# Tuning an antibody against an ABM domain protein

The surface this antibody covers is mostly helical and rich in acidic side chains, with a hydrophobic patch of methionine and tryptophan alongside. It belongs to an ABM domain-containing protein from Thermoleophilia.

Target: MFASVRRYRLRSGSIDDLLHLVDTDFAESVQEMDGFLEYQVLECGNGEIITITTFKDRRSAEESATMAADWVRDTLTRRFDLARLEGFVGEVAISRASEDVTVPARY

Starting antibody Fv: VH: EVQLVESGGGLVQPGGSLRLSCAASGFNLQFLGMSWVRQAPGKGLEWVSLIKGYPPDTYYADSVKGRFTISRDNSKNTLYLQMNSLRAEDTAVYYCARTKKERSGPFLAVWGQGTLVTVSS VL: DIQMTQSPSSLSASVGDRVTITCQASQDIDDALNWYQQKPGKAPKLLIYDADNLYTGVPSRFSGSGSGTDFTFTISSLQPEDIATYYCQQTYTNPWTFGQGTKVEIK

Computed backbone of the complex, before any changes:
């Protein structure tokens, strides 16, 4: 189990409009990739966004990072200035989840 | 509203070629799974081809492999099926479909209305 | 290739009847089985995916069950608008294959 973690700063544009576009476009694409397990987007304040994308294998996690870069380049317009701050892929060494996990409403 | 509209069908002689188009509206198809499915007159459904979202790997039924090519043009938001060396048994209504996946296997969530291809002398 | 065999090939039933269609795979396909409805002159329409998940907007009288090799599709109370041919499809492995179809008519 491997996760791609990417951190961004939204320097201009609406964070709500960006998250809506991510939820209705990118999120549907990434969940269809082979080995997909989970996609989470953290709104961290001050325009910072962290994405966590989890797959069964390292190759799929790395491919998802490449797709994200292509999607940002191809889909985002002059309305959004989204700077990538860092990214990495790691093996999930520890994982625990509650059966009572509540999924947020769609954005 | 999500919609798929096929075009490019018609009458063609055996050995001829056609290119089918599938125009998508209401969504961006660039990184999404898409399929072609055909139905010969009075017959059942036959899956023809798949292009995956990312990477955009392509897959074909054995009956069309080497003769048909699935592709997409992201600037036109359009899926294509290039059909070469056509045979009488390729006569069918051709549907394009949005191929989704959630937990298990893929499924064909949205279908176009189809375009008829007739291969006859 | 995985062969999909539907039973029956056709049936007639009265409005309000419970209708059952079975689909058998030539090998284990887990729950990667979908059901489609096709009315005369129309494109197919997805009803059930992953064996038992009702697709959005599909009436609750439709249901599916099964795993492995044996799958069942049920209409709990047949309506006049349910006249159609119904197809199962496996998407466990390429090539994806459909059953031969079951034509449902009203007596």
């Amino acid at each position: 189990m491997f996760a791609s973690v990417r951190r961004y700063r939204l320097r201009s544009g609406s964070i709500d409009d960006l998250l809506h576009l991510v939820d209705t476009d990118f999120a549907e694409s990434v969940q269809e990739m082979d080995g997909f397990l989970e996609y989470q987007v953290l709104e961290c304040g001050n325009g910072e966004i962290i994405t966590i994308t989890t797959f069964k294998d390292r190759r799929s996690a790395e491919e998802s990072a490449t797709m994200a870069a292509d999607w940002v380049r191809d889909t985002l317009t002059r309305r959004f200035d989204l700077a990538r701050l860092e990214g990495f892929v790691g093996e999930v060494a520890i994982s625990r989840a509650s059966e009572d996990v509540t999924v947020p409403a769609r954005y | 509203e999500v919609q798929l509209v096929e075009s490019g069908g018609g009458l063609v002689q055996p050995g001829g070629s056609l290119r089918l188009s599938c125009a998508a509206s209401g969504f961006n198809l660039q990184f999404l799974g898409m399929s072609w499915v055909r139905q010969a007159p009075g017959k059942g459904l036959e899956w023809v081809s798949l292009i995956k979202g990312y990477p955009p790997d392509t897959y074909y039924a054995d009956s069309v492999k080497g003769r048909f090519t699935i592709s997409r043009d992201n600037s036109k938001n359009t899926l294509y099926l290039q059909m070469n060396s056509l045979r009488a048994e390729d006569t069918a209504v051709y549907y394009c479909a949005r191929t989704k996946k959630e937990r298990s296997g893929p499924f064909l969530a949205v279908w176009g209305q189809g375009t008829l291809v007739t291969v006859s002398s | 290739d995985i062969q999909m065999t539907q039973s029956p090939s056709s049936l007639s039933a009265s409005v309000g009847d419970r209708v059952t269609i079975t689909c058998q795979a030539s090998q284990d396909i887990d729950d990667a089985l979908n059901w489609y409805q096709q009315k005369p002159g129309k494109a197919p329409k997805l009803l059930i995916y992953d064996a038992d998940n009702l697709y959005t907007g599909v009436p609750s009288r439709f249901s599916g069950s099964g795993s492995g090799t044996d799958f069942t599709f049920t209409i709990s109370s047949l309506q006049p608008e349910d006249i159609a041919t119904y197809y199962c499809q496996q998407t466990y492995t390429n090539p994806w294959t459909f059953g031969q179809g079951t034509k449902v008519e009203i007596k």

Nothing here is measured: the structures are computed, and the binding changes reflect how a prediction model rates each mutant's interface. Each mutant is built on, and compared with, the best design so far, called the baseline. Numbering is sequential along each chain. Antibody residues are marked VH or VL, and unmarked residues belong to the target.

1. VH F31D is predicted to bind far worse. The original phenylalanine, in CDR-H1, lies against the target's M67, D70 and W71 while its backbone hydrogen-bonds to S29. The mutant has no reliable pose, but aspartate plausibly gives up that packing and brings a negative charge close to D70.

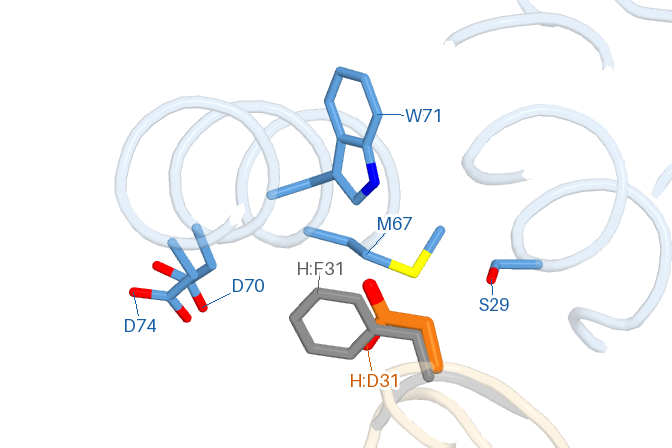
VH F31D is overlaid on the baseline pose, with the old side chain gray, the new one orange and target residues, including M67, D70 and W71, blue. The close-ups each come from a single predicted structure, whose polar contacts are dashed; the discussion ignores those that don't recur across predictions.

2. VH Q30R with VH F31Y ranks about the same, so the baseline stays. Arginine turns a hydrogen bond to D74 into a salt bridge. Tyrosine keeps the contacts with S29, M67 and W71, and exchanges packing against D70 for a hydrogen bond to D74. Another aromatic ring seems acceptable here, at least in this pairing.

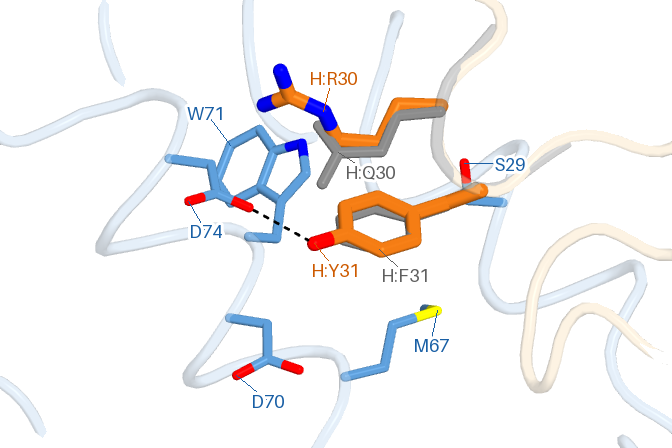
VH Q30R and VH F31Y appear with target S29, M67, D70, W71 and D74.

3. VH N28D with VH R98E is strongly disfavored by the calculation. The asparagine only grazes D25 and T75, whereas the CDR-H3 arginine forms salt bridges with E28 and E32. No dependable pose emerges. Repulsion from the acidic surface is a likely cause, though the two mutations cannot be separated.

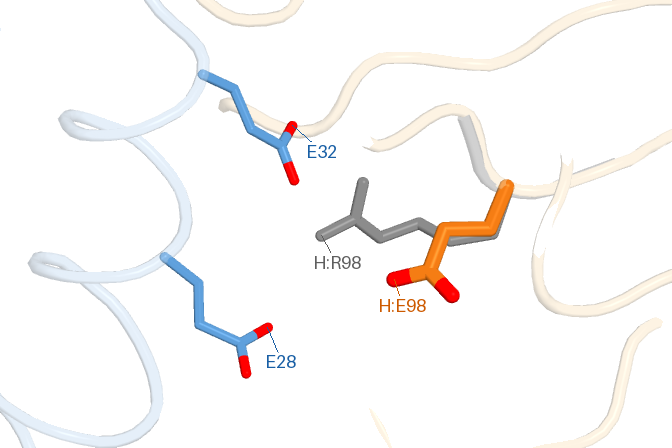
VH R98E is overlaid on the baseline pose beside target E28 and E32.

4. VH R98K with VH E102L is expected to enhance affinity, and both join the baseline. Lysine keeps the salt bridge to E28 but not to E32. Leucine makes a backbone hydrogen bond to Q31, where glutamate had no lasting contact. Nearby, VH T99 gains a hydrogen bond to E32, and VH K101 trades its D34 salt bridge for a bond to the M33 backbone. The benefit may lie in this wider reshuffling of CDR-H3 contacts.

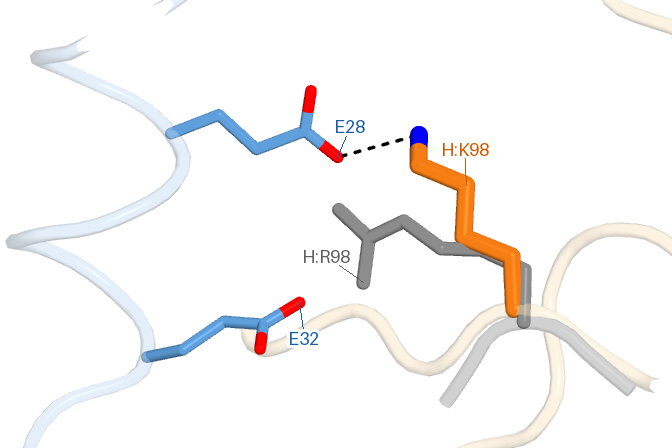
VH R98K is shown with target E28 and E32.

5. VH F31L with VH L32F ranks far worse. In the baseline, the ring rests on M67, D70 and W71, and the leucine on E28 and S29. With the two swapped, the model cannot place the antibody confidently, which suggests that shape matters at each spot as well as hydrophobicity.

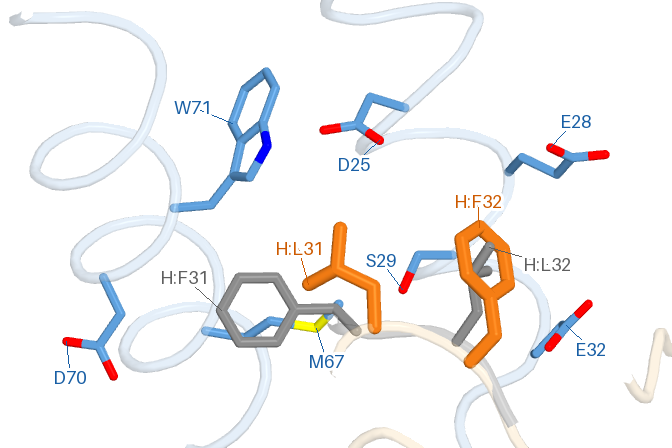
VH F31L and VH L32F appear with target E28, S29, M67, D70 and W71.

6. VH K100E with VL P95R outperforms the baseline in silico, and both are carried forward. VH position 100 only brushes E28 and E32 before and after, and VL position 95, in CDR-L3, never holds a steady target contact. The contacts do not explain this gain.

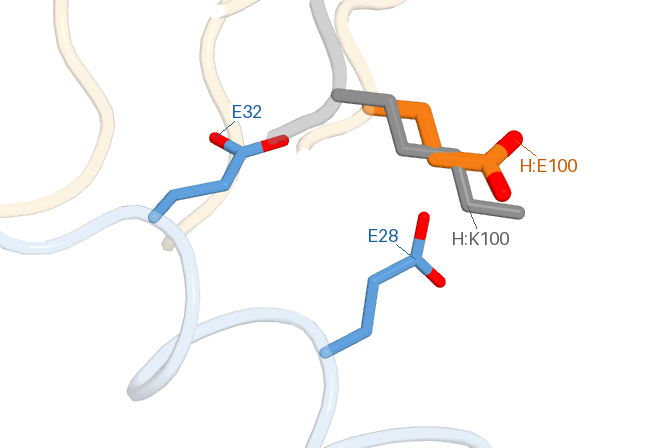
VH K100E is shown near target E28 and E32.

7. VH G33Y with VH L102Y is expected to reduce affinity sharply. The glycine's backbone hydrogen-bonds to E32, while the leucine by now only skims Q31. The mutant's pose is uncertain, but one or both rings may be too bulky for the space.

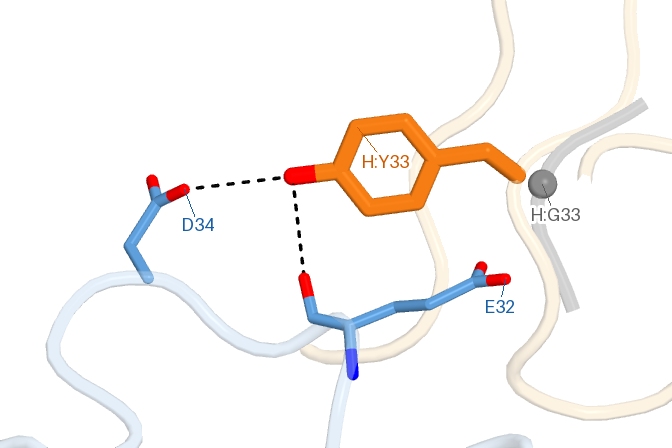
VH G33Y is drawn with target E32 and D34.

8. VH Y54I with VH L102T is predicted to bind much worse. The CDR-H2 tyrosine lies across E63, T66 and M67 and hydrogen-bonds to D70, a far larger footprint than the leucine's light touch on Q31. Losing the ring is the likelier cause, but with two mutations and no trustworthy pose, that remains an inference.

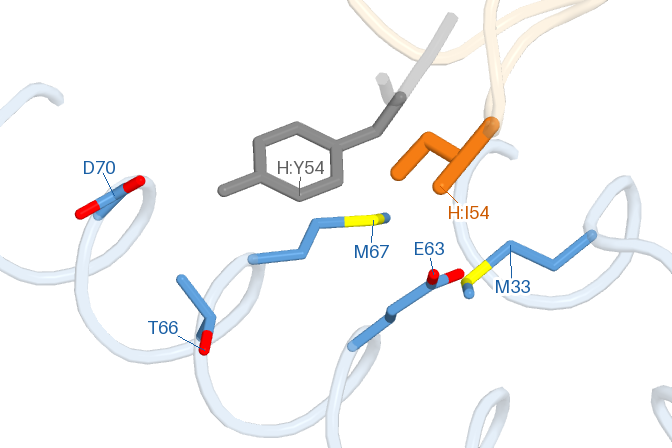
VH Y54I appears with target E63, T66, M67 and D70.

9. VH K52Q ranks worse. The CDR-H2 lysine forms a salt bridge with D34, in a target loop, and glutamine finds no lasting partner. A neutral polar group apparently cannot stand in for the charge.

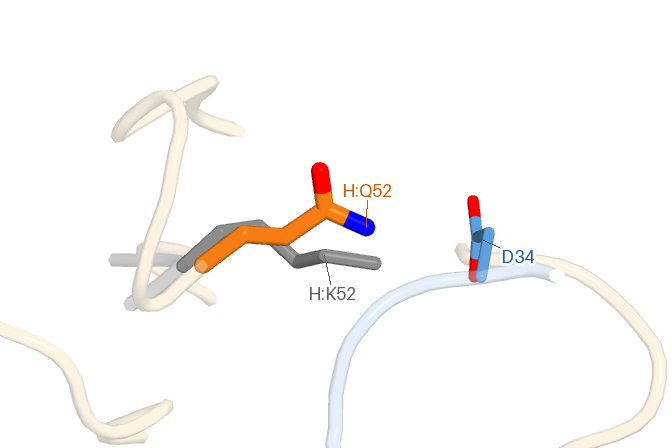
VH K52Q is shown beside target D34.

10. VH L32V underperforms in silico. Leucine nestles against E28 and S29, whereas the shorter valine scarcely reaches S29 and E32. VH E100 gains a backbone hydrogen bond to E32, but that seems not to make up for the lost packing.

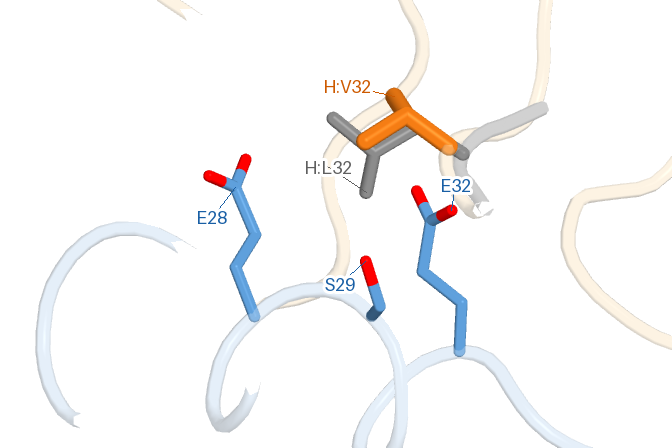
VH L32V is drawn with target E28, S29 and E32.

11. VH T99K is disfavored by the calculation. Threonine's hydrogen bond to E32 becomes a salt bridge, which looks attractive on paper, so the contacts alone do not account for the result. Perhaps a compact side chain fits this part of CDR-H3 more easily.

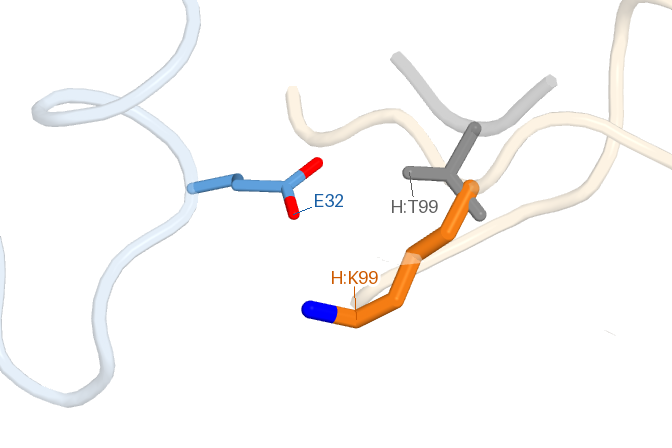
VH T99K is shown with target E32.

12. VH F31N with VH Y54L ranks far worse. Both original rings lean on the helical surface around M67 and D70, and without them no convincing pose is found. This fits a need for broad aromatic contact there, without showing each mutation's share.

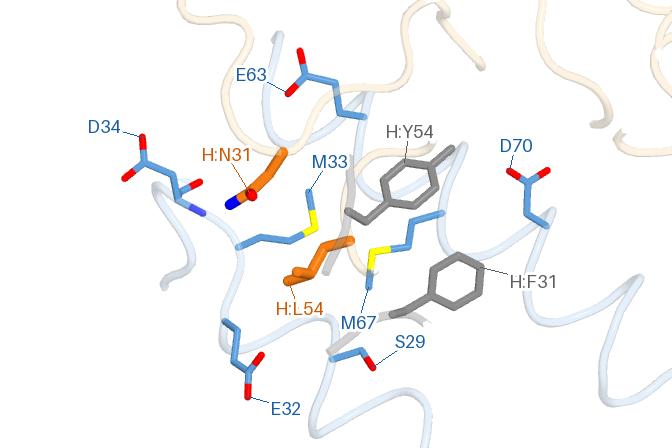
VH F31N and VH Y54L appear with target residues including S29, E63, M67 and D70.

13. VH L32K is predicted to bind better and enters the baseline. Lysine preserves leucine's packing against E28 and S29, then adds a salt bridge to D25 and hydrogen bonds to S29 and the D25 backbone. VH E100 also gains a backbone bond to E32. Lysine seems to do two jobs, packing with its hydrocarbon stem while its charged tip reaches polar partners.

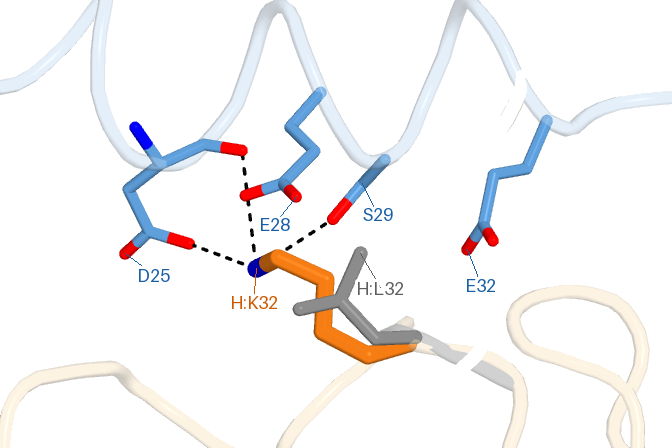
VH L32K is shown with target D25, E28, S29 and E32.

14. VH K101H is expected to reduce affinity. This CDR-H3 lysine rests on E32, hydrogen-bonds to the backbones of Q31 and M33, and bonds to Q31 through its own backbone. Histidine retains only the E32 packing, and VH E100 loses its bond to E32. The shorter, stiffer side chain probably cannot reach the same partners.

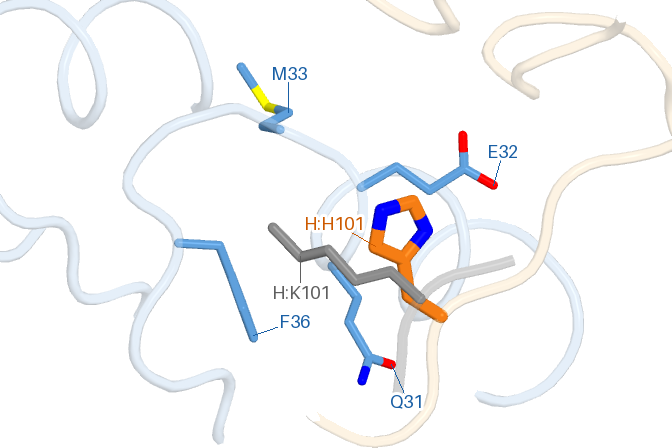
VH K101H is drawn with target Q31, E32, M33 and F36.

15. VH K32N underperforms by a wide margin in silico. It removes the lysine that engages D25, E28 and S29, and leaves the pose unresolved. Asparagine can form hydrogen bonds, but presumably lacks the reach and charge to replace those contacts.

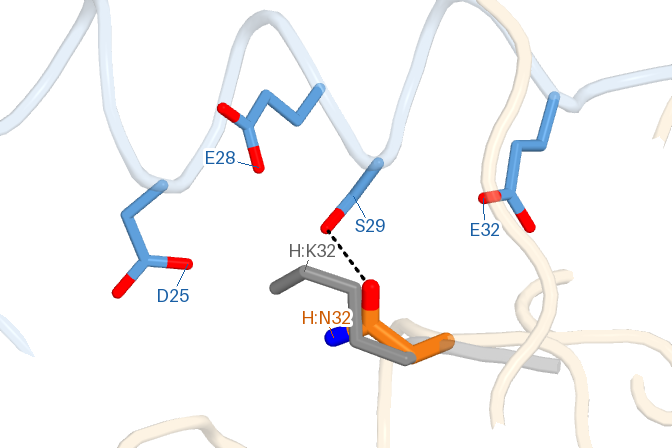
VH K32N appears with target D25, E28, S29 and E32.

16. VH G33D with VH K52R ranks worse. Arginine keeps the D34 salt bridge and adds a hydrogen bond to the E32 backbone. Aspartate keeps glycine's backbone bond to E32 but presses a like charge against that residue. Meanwhile, VH T99 and VH E100 lose their bonds to E32, and VH K101 its bond to M33. Repulsion may unsettle this network, though arginine could also contribute.

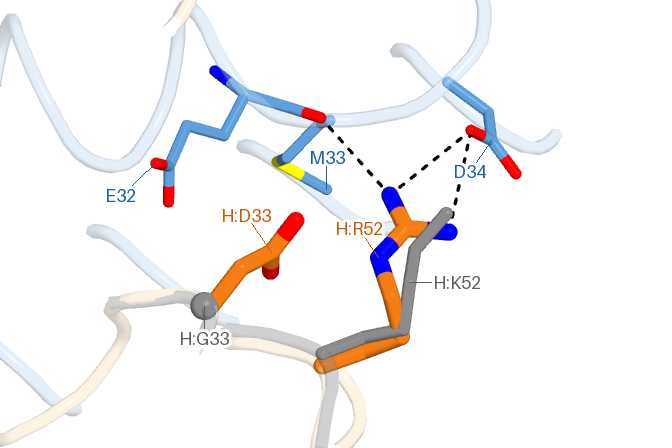
VH G33D and VH K52R are shown with target E32, M33 and D34.

17. VH Q30N with VH K101Y is predicted to bind worse. The shorter amide loses the hydrogen bond to D74, and tyrosine rests on E32 without lysine's bonds to Q31 and M33. The losses spread: VH K32 no longer packs against S29, and VH T99 and VH E100 give up their bonds to E32. Either mutation, or both, could be responsible.

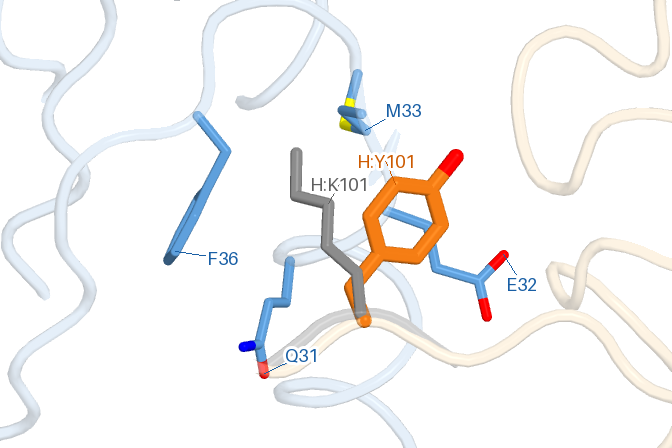
VH K101Y is drawn with target Q31, E32, M33 and F36.

18. VH K32Y is heavily disfavored by the calculation. Tyrosine cannot reproduce lysine's salt bridge to D25, and the model settles on no reliable pose. A rigid ring may also fit poorly against E28 and S29, where leucine and lysine both pack.

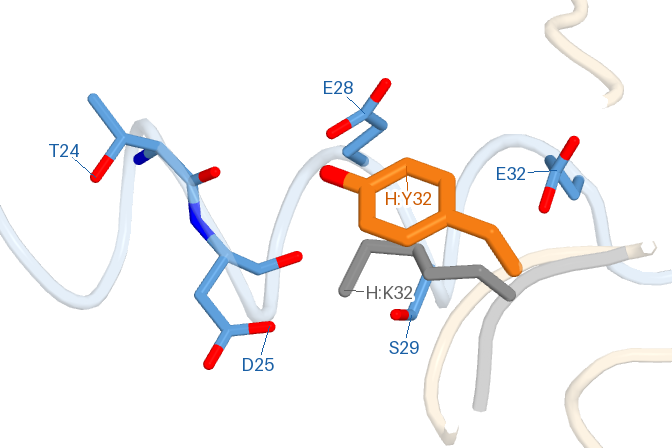
VH K32Y is overlaid on the baseline pose near target D25, E28, S29 and E32.

The best design is mutant 13, which carries VH L32K, VH R98K, VH K100E, VH E102L and VL P95R. It is predicted to bind far better than the starting antibody, and its interface is modelled with confidence.

Final design: VH: EVQLVESGGGLVQPGGSLRLSCAASGFNLQFKGMSWVRQAPGKGLEWVSLIKGYPPDTYYADSVKGRFTISRDNSKNTLYLQMNSLRAEDTAVYYCAKTEKLRSGPFLAVWGQGTLVTVSS VL: DIQMTQSPSSLSASVGDRVTITCQASQDIDDALNWYQQKPGKAPKLLIYDADNLYTGVPSRFSGSGSGTDFTFTISSLQPEDIATYYCQQTYTNRWTFGQGTKVEIK

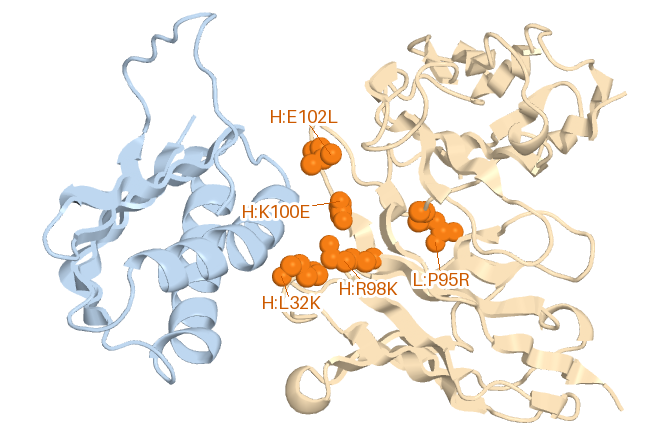
The final complex shows the target in pale blue and the antibody in pale orange, with side chains that differ from the start as orange spheres.

Against this target, the predictions favor well-placed lysines along the acidic stretch: VH K32 for D25, VH K98 for E28 and VH K52 for D34, with VH K101 reaching the backbones of Q31 and M33. Around E32, they favor small hydrogen-bonding residues, VH G33 and VH T99. On the surface around M67, they favor an aromatic ring at VH position 31. A tyrosine at VH position 54 and a glutamine at VH position 30, reaching D74, also look worth keeping, though these two and VH G33 are only ever changed alongside another residue.

The calculations argue against short or aromatic side chains at VH position 32, rings at VH position 101 and an acid at VH position 31. Paired mutations also caution against bulk at VH position 33 and acids at VH positions 33 and 98. Charge alone is a poor guide, since VH T99K ranks worse while VH K100E is part of a favored pair. Positive charge is predicted to help where the side chain's length and shape also suit the site.